Scientist: An arginine in a loop marks this site on our target, a DUF6036 domain-containing protein from Methylobacteriaceae.

The target sequence is MSRPIEIRTVADLERTARSLALHFKARTVVVVGSQGILVGWPGAPVTMCMSPEIDAYPANARAWEAAQDDDLAEASEEISVIFGEGSHFHTAHGFYIDGVDDRTARLPPSWPSRAVVREVRGHGAATVTVVAPGPEDLIVSKLARLADKDRDYIAAYHQARPLDLAVMSNSVEH

The starting nanobody is QVQLVESGGGLVQAGGSLRLSCAASGSIYDIDRMGWYRQAPGKQRELVAAIAFVVVLKYADSVKGRFTLSRDNAKNTVYLQMNSLKPEDTAVYYCNVADTDEYWGQGTQVTVSS

Predicted complex (target, then binder):
């Protein structure tokens, strides 16, 4: 099998920003998760860039949702349908955009003061501002999200088998 | 159409503080970049501070450390907290939406007396 190493690049970041900005008519795109590191550190080590996806949302997600005819519209679900795993976008570009929002990103209220910024040329003369949490906030956000998913998996396992509670005492709060 | 309403200007003694507000309303579907400019009599309008979403992009060198720009995204309102005011900060302050064709507020006067 000749599957390539799934390494995210600045070009993937820029495509994410352009695609979300165009679809949502946004001027600012927020990139979270491990690939947010590329916003402030384009040359980040390959081991930090190994992912099939980029986690992102448009800054106007809530305004976009309010403008839809569907009271239940969610920008994160729209991203998943159009740009998500198994989409035409995924097939065409070899990675996908994981739709999140400001509620699922789990960032501390002070994250904007540490954020990093990159300007990306959008369509036409417009630019797209890409923002990401600083490295410390990215790490904490990643661990918190991972800890939640790990908790669910561990809970399901525990119903079937005994667990060593001392090993599990590393639960993350926040 | 976007409407911008500034408030919070006034007269203050040097060393004092003021907080300016700019509330955006109307067709605000894609308004995520806002900023403050100021214009003193006989001078060109200059950028004071700009914000994208909730992240400050820039402060003018003359105001760094004294002014703080923030945004309440739920209210589409930006705030400029101005501390340690100096007479040279005297100007009309204008709110702007940089992502659209230069929507500008009517301006709010800030006067700092010595």
């Amino acid at each position: 099998m000749s599957r390539p190493i799934e390494i995210r690049t600045v070009a993937d970041l820029e495509r994410t920003a352009r695609s979300l900005a165009l679809h949502f008519k946004a001027r600012t795109v927020v990139v979270v998760g491990s690939q947010g590191i590329l916003v402030g550190w384009p040359g980040a080590p390959v081991t930090m860039c190994m992912s099939p996806e980029i986690d992102a949302y448009p800054a106007n997600a809530r305004a976009w949702e309010a403008a839809q005819d569907d009271d239940l519209a969610e920008a994160s679900e729209e991203i998943s349908v159009i740009f998500g795993e198994g989409s035409h976008f995924h097939t065409a570009h070899g990675f996908y955009i994981d739709g999140v929002d400001d509620r699922t990103a789990r960032l501390p209220p002070s994250w904007p003061s540490r954020a990093v910024v990159r300007e990306v040329r959008g369509h036409g003369a417009a630019t797209v501002t890409v923002v990401a949490p600083g490295p410390e906030d990215l790490i904490v956000s990643k661990l918190a999200r991972l800890a939640d998913k790990d908790r669910d998996y561990i809970a399901a396992y525990h119903q079937a088998r005994p667990l060593d509670l001392a090993v599990m005492s590393n639960s993350v709060e926040h | 159409q976007v409407q911008l309403v500034e408030s919070g200007g006034g007269l203050v003694q040097a060393g004092g503080s003021l907080r300016l507000s700019c509330a955006a309303s109307g067709s605000i579907y894609d308004i995520d970049r806002m900023g403050w400019y100021r214009q003193a009599p006989g001078k060109q309008r200059e950028l004071v501070a700009a914000i994208a979403f909730v992240v400050v992009l820039k402060y003018a060198d003359s105001v760094k450390g004294r002014f703080t720009l923030s945004r309440d995204n739920a209210k589409n309102t930006v705030y400029l907290q101005m501390n340690s005011l100096k007479p040279e900060d005297t100007a009309v302050y204008y709110c702007n939406v940089a992502d659209t064709d230069e929507y500008w507020g009517q301006g709010t006067q800030v006067t700092v007396s010595s």

Colleague: Numbering runs sequentially along each chain, with no antibody scheme. The structures and binding effects are all a prediction model's presumably sensible guesses, not measurements.

Scientist: What does D30K+D32Y do in the binder's CDR1?

Colleague: Binder Asp30 only grazes target Lys25 and Asn60, while Asp32 hydrogen bonds to the backbone of target Arg27 and Thr28, and to the Thr28 side chain. Predicted affinity is far lower. No reliable binding arrangement emerges, and this design cannot separate the two substitutions.

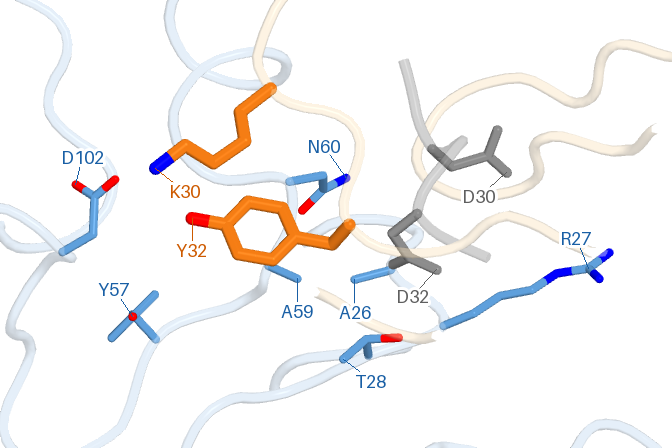
D30K+D32Y near target Arg27, Thr28 and Asn60, with old side chains gray, new ones orange and target residues blue. Here and below, any dashes link polar atoms that lie close in one sampled model; the text counts only contacts that most of the models share.

Scientist: And D32K alone in the starting nanobody?

Colleague: Swapping that hydrogen-bonding aspartate for lysine lowers predicted affinity sharply. The binder's placement becomes uncertain, plausibly because lysine cannot accept those bonds and brings positive charge toward target Arg27.

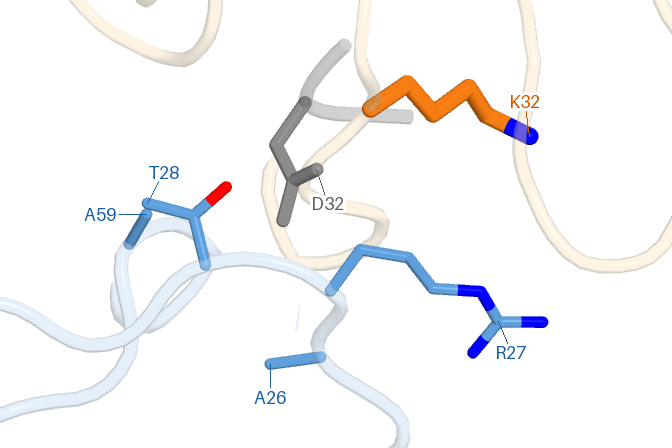
D32K laid onto the earlier pose, beside target Arg27 and Thr28.

Scientist: What about the small, polar D32S?

Colleague: It replaces the same link to target Arg27 and Thr28, and predicted affinity is again much lower. There is no dependable complex to inspect, but serine may be too short to make the same bonds.

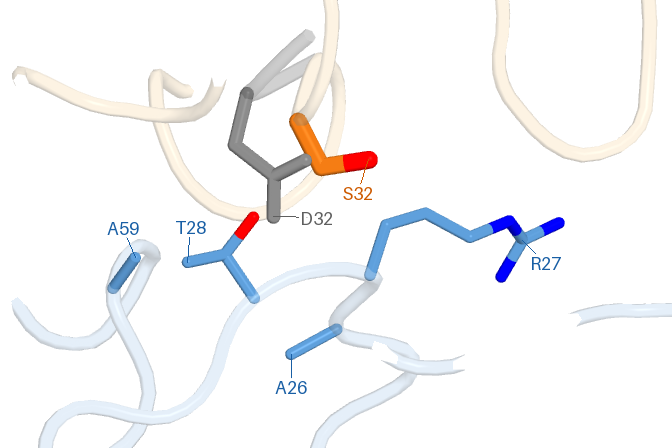
D32S overlaid on the earlier pose, with target Ala26, Arg27 and Thr28.

Scientist: How does D32N compare?

Colleague: Asparagine closely matches the shape of the aspartate that bonds to target Arg27 and Thr28. Predicted affinity comes out far lower, with no settled binding mode. That suggests the site needs the carboxylate itself, with its charge and paired acceptor oxygens.

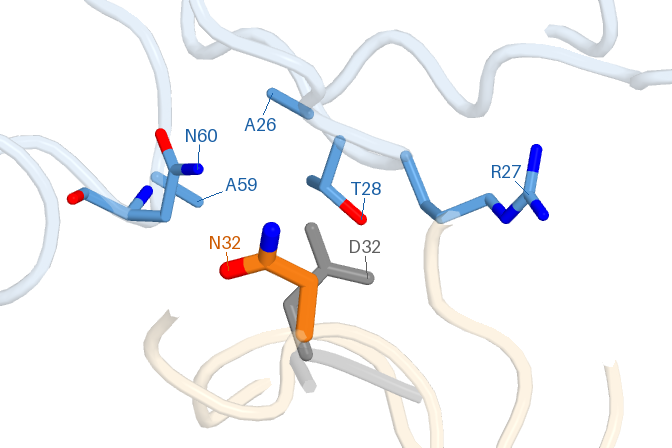
D32N beside target Arg27, Thr28 and Asn60.

Scientist: What happens with Y29V?

Colleague: Binder Tyr29 lies against Ala63, Trp64 and Ala67 of a target helix, and its backbone hydrogen bonds to target Asn60. This design has lower predicted affinity. Valine keeps no consistent contact, probably lacking the ring's reach and surface.

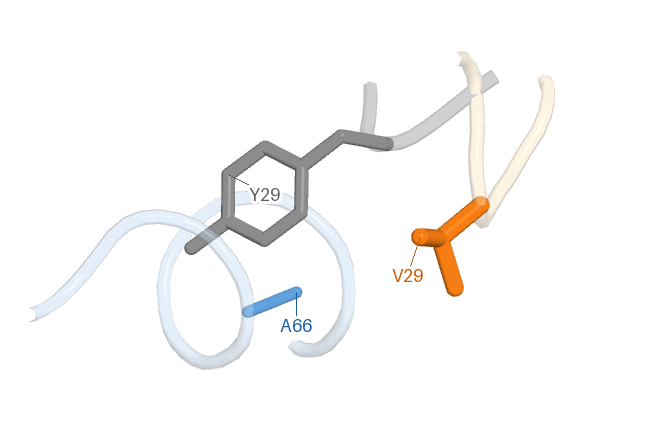
Y29V near target Ala66, with the old binder laid onto the new pose.

Scientist: And Y29D+D32Y?

Colleague: The binder's helix-facing tyrosine trades places with the aspartate that holds target Arg27 and Thr28. Predicted affinity is far lower, and the binder cannot be placed reliably. An aspartate elsewhere in the loop apparently does not compensate, though either substitution could contribute.

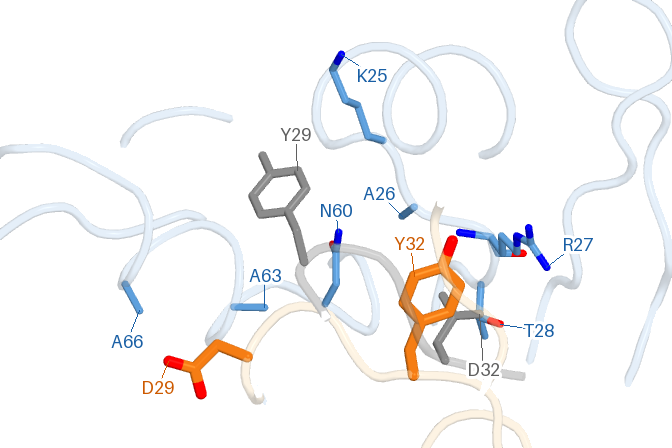
Y29D+D32Y with target Arg27, Thr28, Asn60 and Ala63.

Scientist: What does R33K do?

Colleague: Binder Arg33 forms a salt bridge with target Glu119 and a hydrogen bond to Thr129. Predicted affinity is higher with lysine, so this becomes the working design. Lys33 loses the salt bridge, keeps the Thr129 bond and rests against target Arg27, while binder Asp32 gains contact with target Ala59. The slimmer side chain may let the loop sit more snugly.

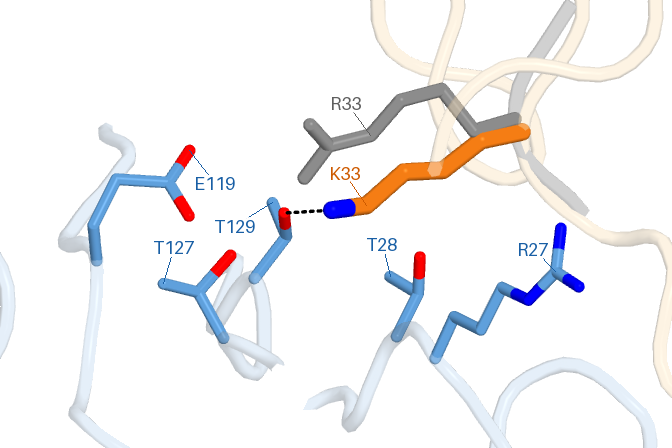
R33K among target Arg27, Glu119 and Thr129.

Scientist: From that working design, what about K33Y+F53L?

Colleague: Lys33 touches target Arg27 and Thr129, and Phe53, in the binder's CDR2, nestles against target Val30, Tyr57 and Ala59. The pair gives much lower predicted affinity and no trustworthy complex. Crowding at position 33 or poorer filling at 53 could be responsible.

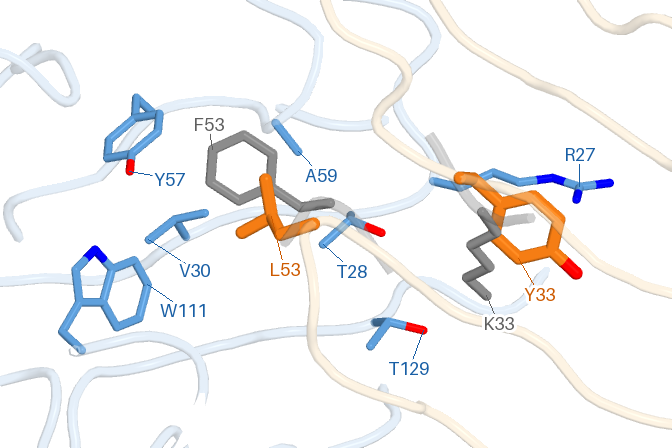
K33Y+F53L with target Arg27, Val30, Tyr57 and Thr129.

Scientist: And F53L+V54N?

Colleague: Next to the same phenylalanine, binder Val54 touches target Pro112. Predicted affinity falls far below that of the working design, and the binding arrangement is unresolved. Both substitutions reduce nonpolar surface, a possible cause, but the asparagine's own effect is unknown.

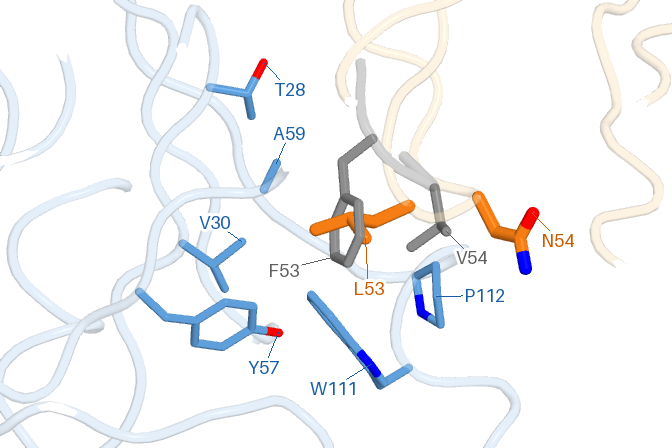
F53L+V54N near target Val30, Tyr57, Trp111 and Pro112.

Scientist: How about I28R+D99G?

Colleague: Binder Ile28 just brushes target Ala63, while Asp99 in CDR3 forms a salt bridge with target Arg27 in the working design. Predicted affinity is much lower. Arg28 finds no lasting partner, and Gly99 hardly reaches Arg27. Binder Tyr29 gains contact with target Ala63, but Asp32 loses target Ala59 and Lys33 loses target Arg27. The missing salt bridge is a plausible cause, though not isolated here.

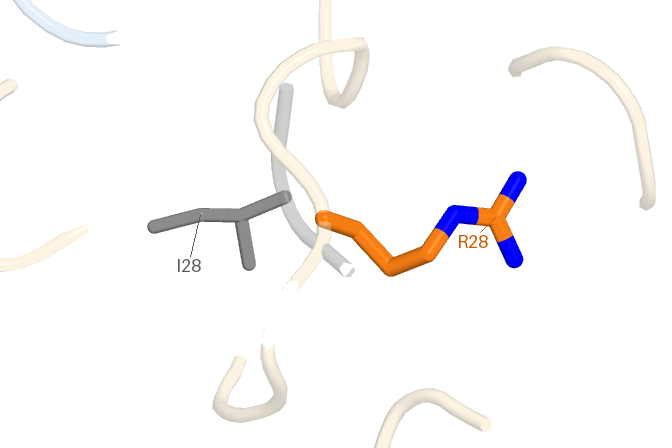
I28R, with no target residue close enough to draw.

Scientist: What does F53L do by itself?

Colleague: It removes the ring lying against target Val30, Tyr57 and Ala59. That alone lowers predicted affinity greatly and leaves no credible placement, so it could account for both paired designs containing it. Leucine is hydrophobic too, which suggests this patch needs a larger, flat side chain.

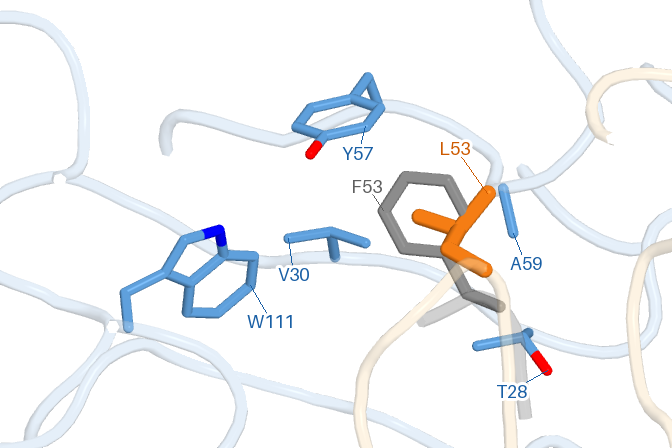
F53L beside target Val30, Tyr57 and Ala59.

Scientist: What about D32Q+K33Y?

Colleague: Binder Asp32 engages target Arg27, Thr28 and Ala59, and Lys33 meets target Arg27 and Thr129. Replacing both gives far lower predicted affinity, without a well-defined complex. Glutamine's extra length and missing charge may spoil the hydrogen bonds, while the tyrosine's share remains unclear.

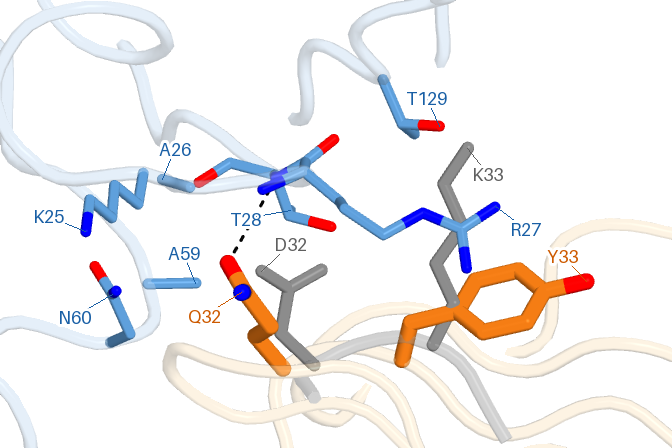
D32Q+K33Y with target Arg27, Thr28, Ala59 and Thr129.

Scientist: And Y29V+D32S?

Colleague: In the working design, Tyr29 leans on target Lys25 and keeps its backbone bond to Asn60, while Asp32 holds target Arg27 and Thr28. Predicted affinity is much lower, and the binder's position is doubtful. Each substitution is unfavorable alone in the starting nanobody, so both may contribute.

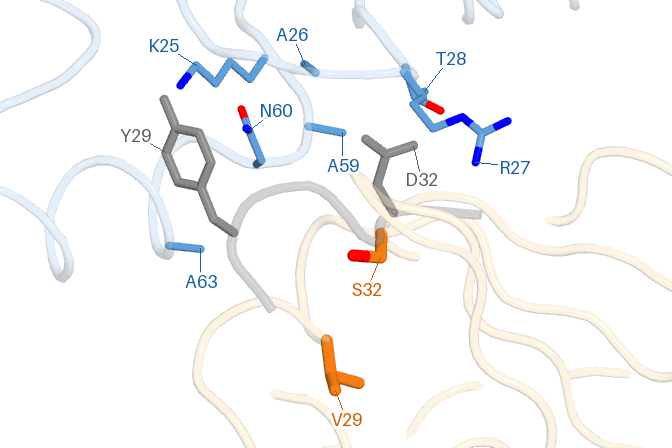
Y29V+D32S near target Lys25, Arg27, Thr28 and Asn60.

Scientist: How does D32S alone fare with Lys33 present?

Colleague: Here the aspartate touches target Ala59 besides bonding to Arg27 and Thr28. Serine again brings far lower predicted affinity and no reliable fit. The need for aspartate seems to hold with either arginine or lysine next door.

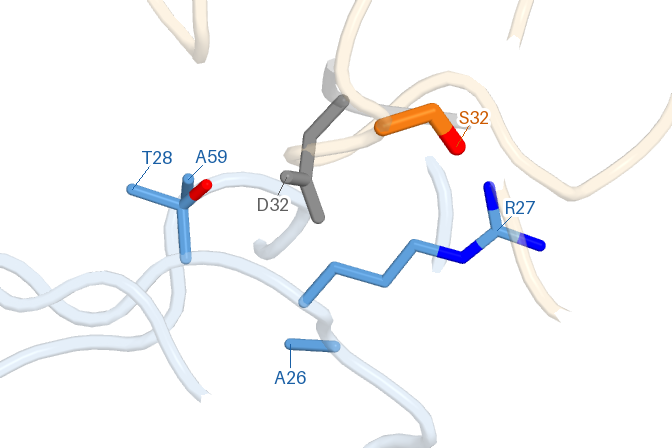
D32S laid onto the earlier pose, by target Arg27, Thr28 and Ala59.

Scientist: And D32T?

Colleague: Threonine offers a hydroxyl and a methyl group where aspartate makes those same contacts. Predicted affinity is far lower, with no convincing complex. As with serine, a hydroxyl probably cannot stand in for the carboxylate.

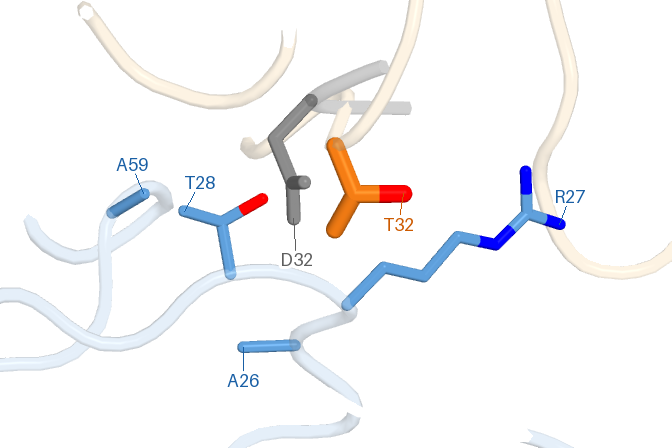
D32T overlaid on the earlier pose, with target Arg27, Thr28 and Ala59.

Scientist: What about I28Y+F53Y?

Colleague: Binder Ile28 scarcely meets target Ala63, and Phe53 sits against target Val30, Tyr57 and Ala59. Predicted affinity is far higher, and both substitutions join the working design. Tyr28 contacts target Lys25, Ala63, Trp64 and Ala67, and its backbone bonds to Asn60, much the role Tyr29 has in the starting nanobody. Tyr53 keeps the phenylalanine's partners, reaches target Trp111 and hydrogen bonds to target Tyr57.

Binder Asp30 also gains a backbone-to-backbone hydrogen bond with target Lys25, and Asp32 adds contacts with target Ala26 and Asn60. Better coverage of the helix and the added hydroxyl at 53 may both help, but neither substitution can take the credit alone.

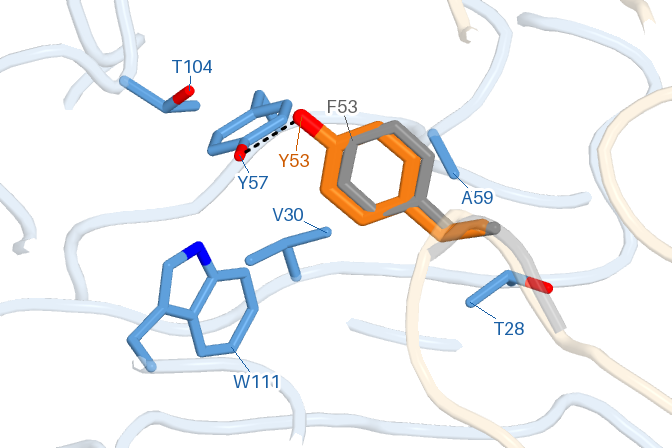
F53Y among target Val30, Tyr57, Ala59 and Trp111.

Scientist: Which design is best overall?

Colleague: I28Y+R33K+F53Y, with far higher predicted affinity than the start. Its sequence is QVQLVESGGGLVQAGGSLRLSCAASGSYYDIDKMGWYRQAPGKQRELVAAIAYVVVLKYADSVKGRFTLSRDNAKNTVYLQMNSLKPEDTAVYYCNVADTDEYWGQGTQVTVSS

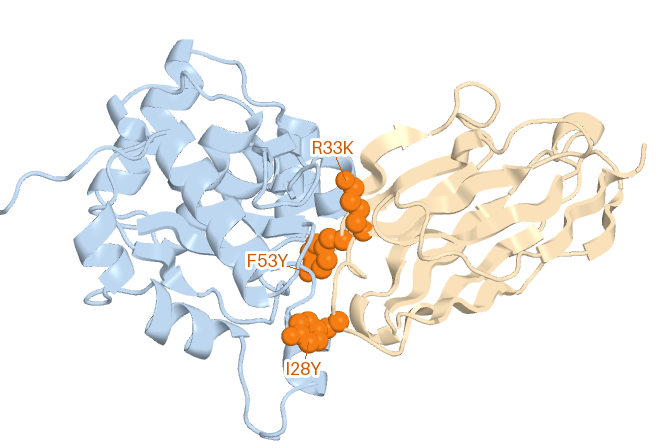
The whole final complex, with the target pale blue, the binder pale orange and side chains that differ from the start as orange spheres.

Scientist: So what does this target want from a binder?

Colleague: The predictions favor aspartate at binder position 32, bonded to target Arg27 and Thr28, and an aromatic ring at 53 against target Val30, Tyr57 and Ala59. They prefer lysine to arginine at 33, and favor tyrosines at 28 and 53 together, with Tyr28 covering the target helix. In the modelled complex, binder Val54, Val55 and Leu57 also cover a nonpolar surface that includes target Trp111, Pro112 and Val117, though no design isolates their contributions.

The predictions argue against replacing Asp32, even with asparagine, and against shrinking the binder's rings to leucine at 53 or valine at 29. Tyrosine at 33, asparagine at 54, arginine at 28 and glycine at 99 deserve caution, but the evidence against them comes only from paired substitutions.